Student: The target is a CULT domain-containing protein from Solidesulfovibrio, or possibly one domain of it.

Target sequence: MVCAACRLMITAPSWRVAVAGTHRHVFANPLGHVFEIGCFAAAPGCAAIGSATSDFSWFPGTLWQAAVCVACGRHLGWRYVQSDGGTFFGLILNRLHQMPENLA

Starting minibinder: SVEEKIRFLERKLREYARRYRDNEKIRELVSEMREILRKIKRTRDPRRKLRLYERFFILAEYLLVFLKRAKMDKREFNEFRNYARDLYDEVILN

Predicted structure:
């Protein structure tokens, strides 16, 4: 799955995970903007930016940071740190293009 | 208009720079956000301007967190948030 803006490899369908019962979620951020996100165990094409905070976290008990494309800087979602130290990414699905992995 | 929303946000960020000068996180965020708005005004390339707006709104999410922690008046908090949201809708969502 690649950045829709610059085509950098961000993540893959094999990294999809369920968090809080499902892979896909629809949430509003502190500004009131609605995002459809997918949860992924890893997103090597993302960099997390800013301080981690729990305020307004969509996943109770987690910290979040904004996640951007390492190549072009497009805002792609958020990185979450769980209470057990585990991490996952909530990526804005309409800012990614999916490519069939078995055709690469 | 986009111009009116930017002027409002610039004015509020100037006020916050003075009011919260002893809060390192707010001061740093406000300083960077003010610089981004200045860059947006002089940027003609639509792709670069869009990335500047996205950076501004990433920082706005963090600023709202720290303004809430600083116990900003609820009406003032909501007014700033609504202007930032409305600007986002015009320049990111079109």
């Amino acid at each position: 799955m690649v950045c829709a803006a610059c085509r950098l490899m961000i993540t893959a369908p094999s990294w999809r995970v369920a968090v809080a019962g499902t892979h896909r979620h629809v949430f509003a951020n502190p500004l009131g903007h609605v995002f459809e996100i997918g949860c992924f165990a890893a997103a090597p094409g993302c960099a997390a930016i800013g301080s981690a905070t729990s305020d307004f976290s969509w996943f109770p008990g987690t910290l979040w940071q904004a996640a951007v494309c390492v190549a072009c800087g497009r805002h792609l979602g958020w990185r979450y740190v769980q209470s057990d130290g585990g991490t996952f990414f909530g990526l804005i699905l309409n800012r990614l293009h999916q490519m069939p992995e078995n055709l690469a | 208009s986009v111009e009116e929303k930017i002027r409002f946000l610039e004015r509020k960020l100037r006020e916050y720079a003075r009011r919260y000068r002893d809060n390192e996180k707010i001061r740093e965020l406000v300083s960077e956000m003010r610089e981004i708005l200045r860059k947006i005004k002089r940027t003609r390339d639509p792709r670069r301007k869009l990335r500047l707006y996205e950076r501004f709104f990433i920082l706005a999410e963090y600023l709202l967190v720290f303004l809430k922690r600083a116990k900003m008046d609820k009406r003032e908090f909501n007014e700033f948030r609504n202007y930032a949201r409305d600007l986002y809708d015009e320049v990111i969502l079109n």

Every structure and binding effect here comes from computation, not experiment.

What does F57→L/L64→A do to the binder?

Tutor: Both sit on helix 3, with F57 against the target's L31 and L64 against its P30 and L31. Predicted affinity decreases sharply, and the binder cannot be placed reliably. Shrinking both probably uncovers a hydrophobic patch, though their effects can't be separated.

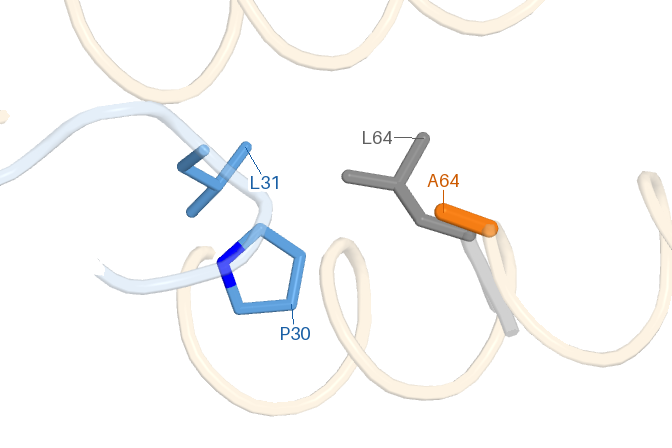
L64→A overlaid on the earlier pose by target P30 and L31, with the old side chain gray, the new one orange and target residues blue. Only one of the repeated predictions is pictured each time, with dashes for its possible hydrogen bonds; a bond that most other predictions lack is treated as absent in the text.

Student: And A60→V?

Tutor: A60, on helix 3, has no stable contact with the target. Predicted affinity is essentially unchanged. Valine reaches the target's L31 while the binder's F57 loses it, perhaps an even trade. The starting design remains the template.

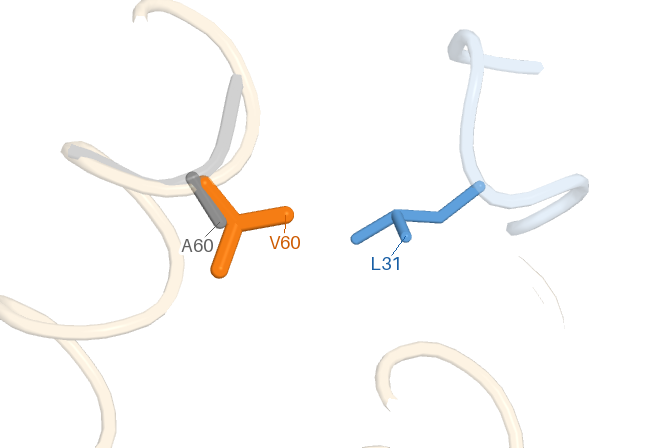
A60→V near target L31.

Student: What about I92→V?

Tutor: I92, on helix 4, only grazes the target's R95. The design is expected to bind about as well, and the change is not kept. Valine also grazes R95, and the binder's A60 now meets target L31, to no evident effect.

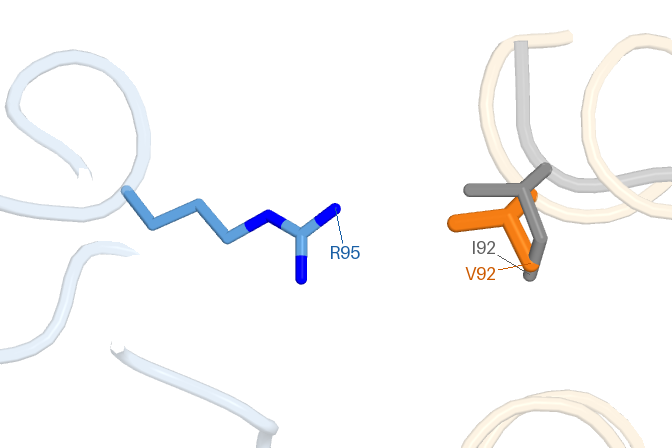
I92→V near target R95.

Student: How does I58→F fare?

Tutor: I58, on helix 3, nestles among the target's I49, A66 and H75. The change is expected to hurt. The binder's placement becomes uncertain, possibly because the ring is too bulky for that spot.

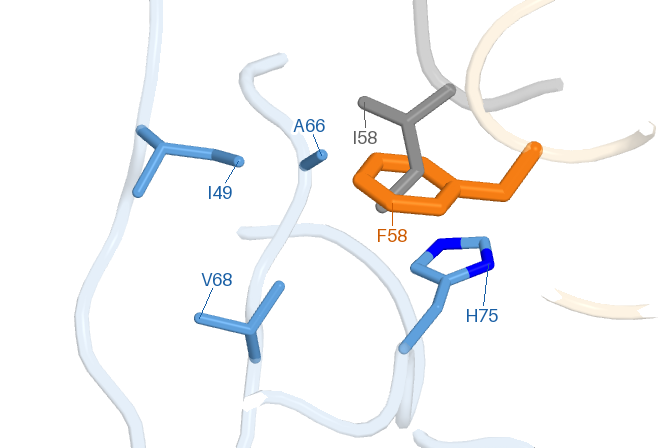
I58→F among target I49, A66, V68 and H75.

Student: And E54→K/Y62→F?

Tutor: On helix 3, E54 forms a salt bridge with target R74 and a hydrogen bond to the H75 backbone. Y62 lies against target G50 and W64 and hydrogen-bonds to the backbone of I49 and A66. The design is predicted to bind far worse, with no dependable placement. Lysine would repel R74, and phenylalanine lacks the hydrogen-bonding hydroxyl, so either could be responsible.

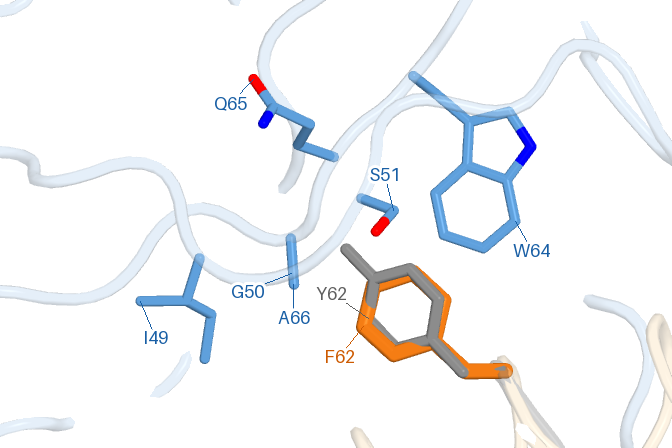
Y62→F overlaid on the earlier pose by target I49, G50, W64 and A66.

Student: What happens with L9→F?

Tutor: L9, on helix 1, has no regular contact with the target. Predicted affinity increases, and this becomes the template. Phenylalanine stays clear of the target too, but the binder's E54, F57 and A60 gain contacts with target R95, H33 and L31, respectively. Its E61 loses hydrogen bonds to target N29 and W78, and its D89 loses one to H33. Altered packing within the binder may shift the interface helices.

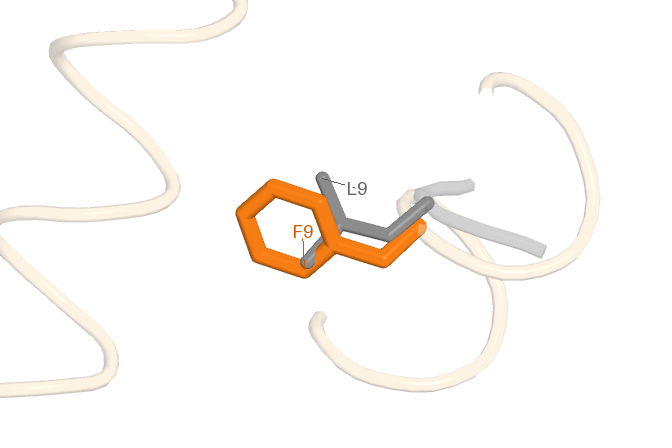
L9→F, with no target residue close enough to draw.

Student: What about I58→T/R81→W?

Tutor: I58 still rests among target I49, A66 and H75. R81, on helix 4, lies along target P30 and L31 and hydrogen-bonds to the P30 backbone. Together the changes are expected to hurt badly, and no trustworthy complex emerges. Threonine offers less hydrophobic surface and tryptophan may crowd the loop, but neither is tested alone.

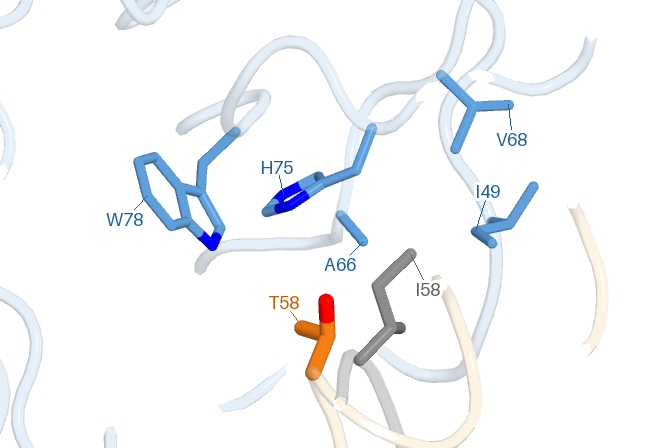
I58→T among target I49, A66, V68, H75 and W78.

Student: And F77→Y?

Tutor: F77, on helix 4, just brushes the target's F56. Predicted affinity decreases. Tyrosine makes no lasting target contact, and the binder's F57 and A60 let go of target H33 and L31, although D89 regains its bond to H33. The added hydroxyl may disturb how the helices sit together.

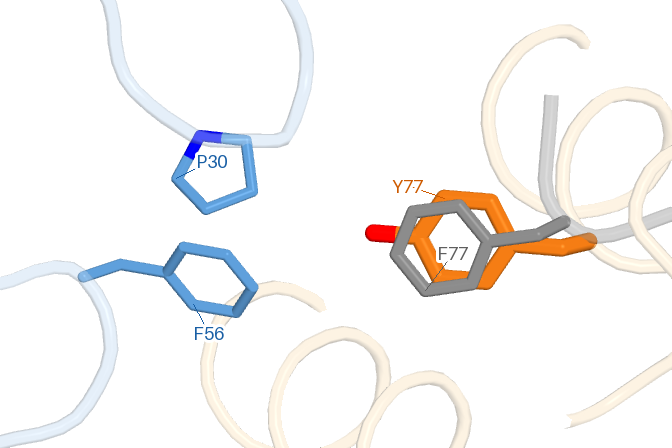
F77→Y near target P30 and F56.

Student: How about A84→I?

Tutor: The backbone of A84, on helix 4, hydrogen-bonds to the target's H33. This design is predicted to bind much worse, and its position on the target is unclear. The helix likely comes too close here to accommodate a larger, branched side chain.

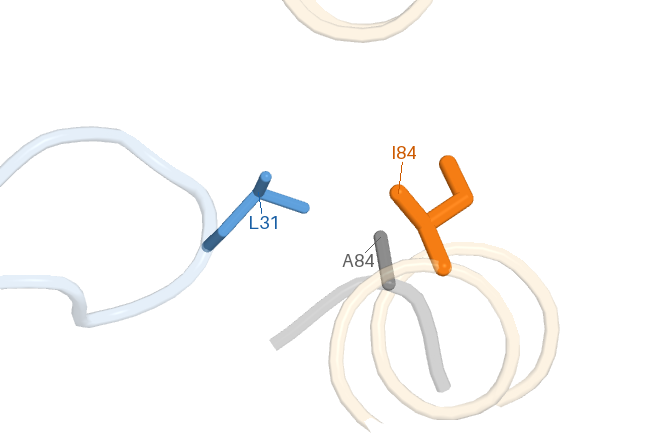
A84→I beside target L31.

Student: What does E61→M do?

Tutor: E61, on helix 3, touches target N29, P30 and W64, without its original hydrogen bonds. The design is predicted to bind better and becomes the template. Methionine keeps those neighbors and adds target L31 and F56, while the binder's F80 gains L31 and A60 loses it. A flexible nonpolar chain probably suits this largely hydrophobic site better than a poorly partnered charge.

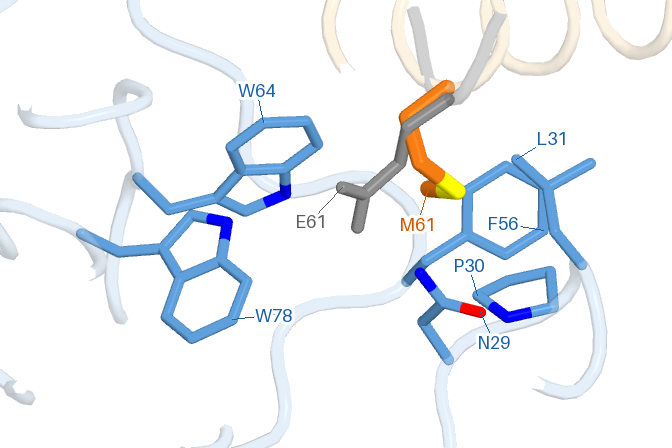
E61→M among target N29, P30, L31, F56, W64 and W78.

Student: And F80→L?

Tutor: F80, on helix 4, now leans on the target's L31. The change is expected to hurt. Leucine doesn't maintain the contact, presumably because it lacks the ring's reach.

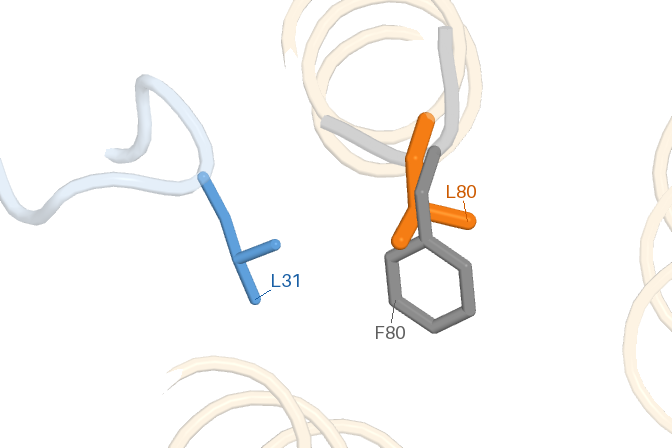
F80→L near target L31.

Student: What about I58→N?

Tutor: This again replaces the isoleucine between target I49, A66 and H75. Predicted affinity decreases steeply, with no reliable binding arrangement. Asparagine is polar where the surroundings are mostly not. Taken with the phenylalanine result, this suggests that both shape and hydrophobicity matter.

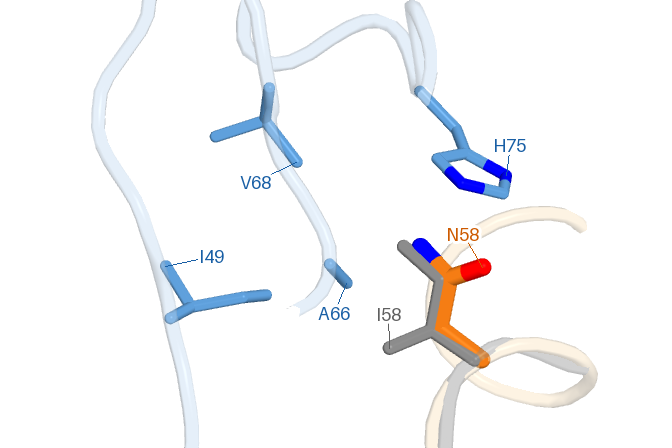
I58→N overlaid on the earlier pose among target I49, A66, V68 and H75.

Student: And R55→Q/V65→Y?

Tutor: Both are on helix 3, with R55 against target I49 and V65 against target D55 and F56. The pair is predicted to bind far worse, leaving the placement in doubt. Tyrosine may be too large for valine's space, or glutamine may cover I49 less well.

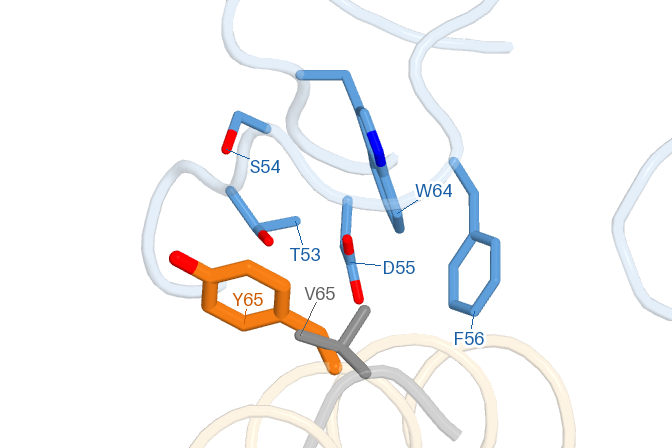
V65→Y by target T53, S54, D55, F56 and W64.

Student: How does R81→K fare?

Tutor: R81 lies across the target's P30 and L31. Predicted affinity holds about level, so the template stays. Lysine keeps P30 but loses L31, suggesting that another long, positive side chain is enough.

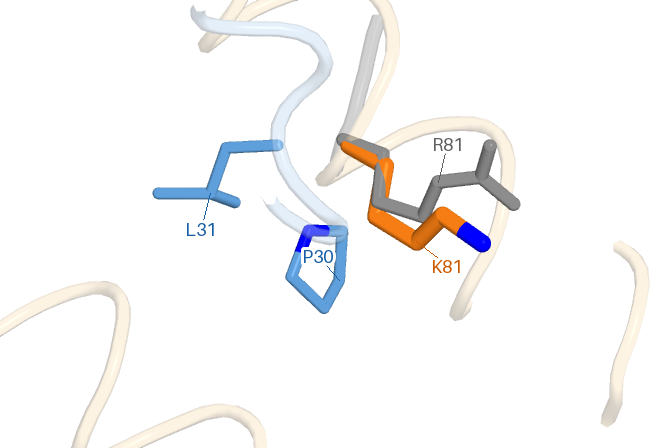
R81→K beside target P30 and L31.

Student: What about F8→W/A60→V?

Tutor: F8, on helix 1, has no steady hold on the target, and A60 only skims its L31. The combination is expected to help, and it is the new template. Neither new side chain consistently touches the target. The binder's L64 gains target F56, R85 gains L31 and D89 bonds to H33, while E54 loses its H75 packing and R95 salt bridge, and F57 loses H33. The effect looks indirect. A60→V alone was neutral, but on an earlier template, so tryptophan can't be given sole credit.

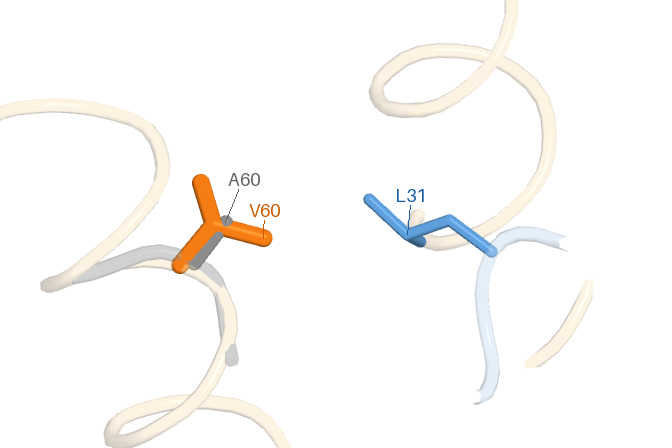
A60→V near target L31.

Student: And F66→E?

Tutor: F66 is on helix 3, without a persistent target contact. Predicted affinity increases, and the change joins the template. Glutamate doesn't engage the target either, and the contacts don't explain the gain.

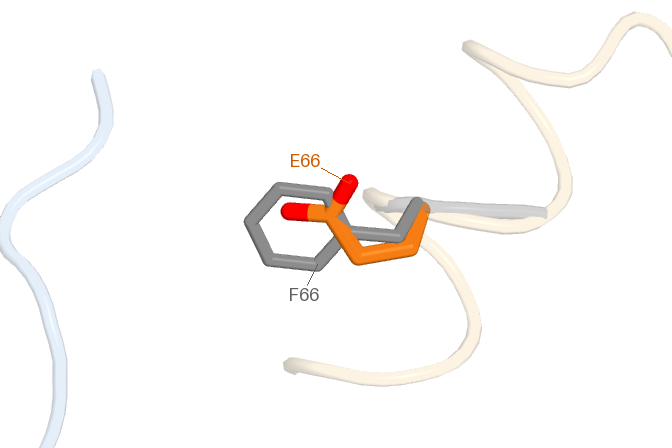
F66→E, with no target residue close enough to draw.

Student: What does R55→W do?

Tutor: R55 rests against the target's I49. With tryptophan, the design is predicted to bind worse. The I49 contact survives, so the reason is unclear, though a rigid ring may fit less comfortably than a flexible chain.

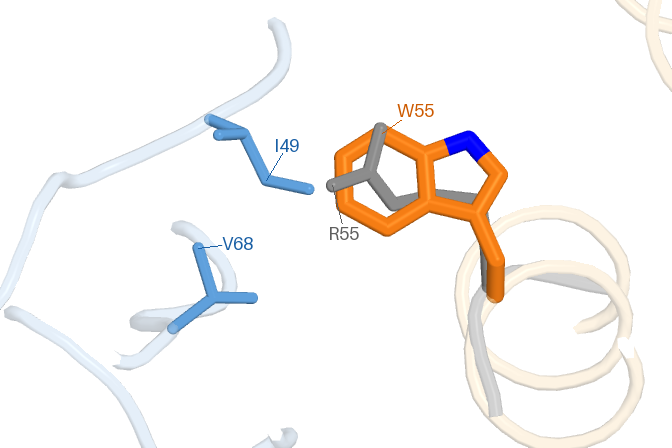
R55→W near target I49 and V68.

Student: And A84→L?

Tutor: In this template, A84 sits against the target's L31. The change is expected to hurt. Leucine still touches L31, and the binder's F57 regains it, but M61 and R81 lose target P30 and R85 loses L31. As with isoleucine, extra bulk probably pushes the binder off this loop.

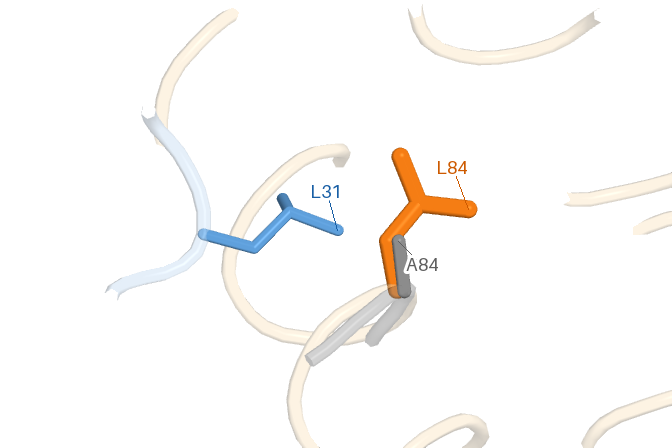
A84→L beside target L31.

Student: Which design comes out best overall?

Tutor: The one carrying F8→W/L9→F/A60→V/E61→M/F66→E. It is predicted to bind far better than the start, with a confidently modelled interface.

Final sequence: SVEEKIRWFERKLREYARRYRDNEKIRELVSEMREILRKIKRTRDPRRKLRLYERFFILVMYLLVELKRAKMDKREFNEFRNYARDLYDEVILN

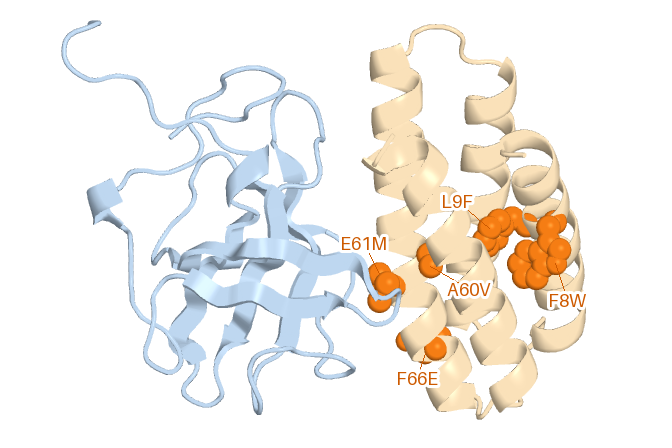
The final complex, with the target pale blue, the binder pale orange and side chains that differ from the start as orange spheres.

Student: So what does this target want from a binder?

Tutor: The predictions favor hydrophobic coverage from helices 3 and 4. That means isoleucine at 58 against target I49, A66 and H75, and methionine at 61 against P30 and L31. Helix 4 does best with a small alanine at 84, phenylalanine at 77 and 80, and arginine or lysine at 81.

The final model also has the binder's L64 and V65 on target F56, Y62 bonded to the target backbone, and Y88 and D89 at target H33. Charges pair up, with E54 at target R74, and K68 and R69 at target D55. None of these positions is tested alone.

The predictions argue against aromatic or polar replacements at 58, bulk at 84 and tryptophan at 55. Paired changes also caution against shrinking 57 and 64, enlarging 65, or reversing the charge at 54 while removing the hydroxyl at 62. Positions off the interface deserve attention too, since phenylalanine at 9 and glutamate at 66 each raise predicted affinity without steadily touching the target.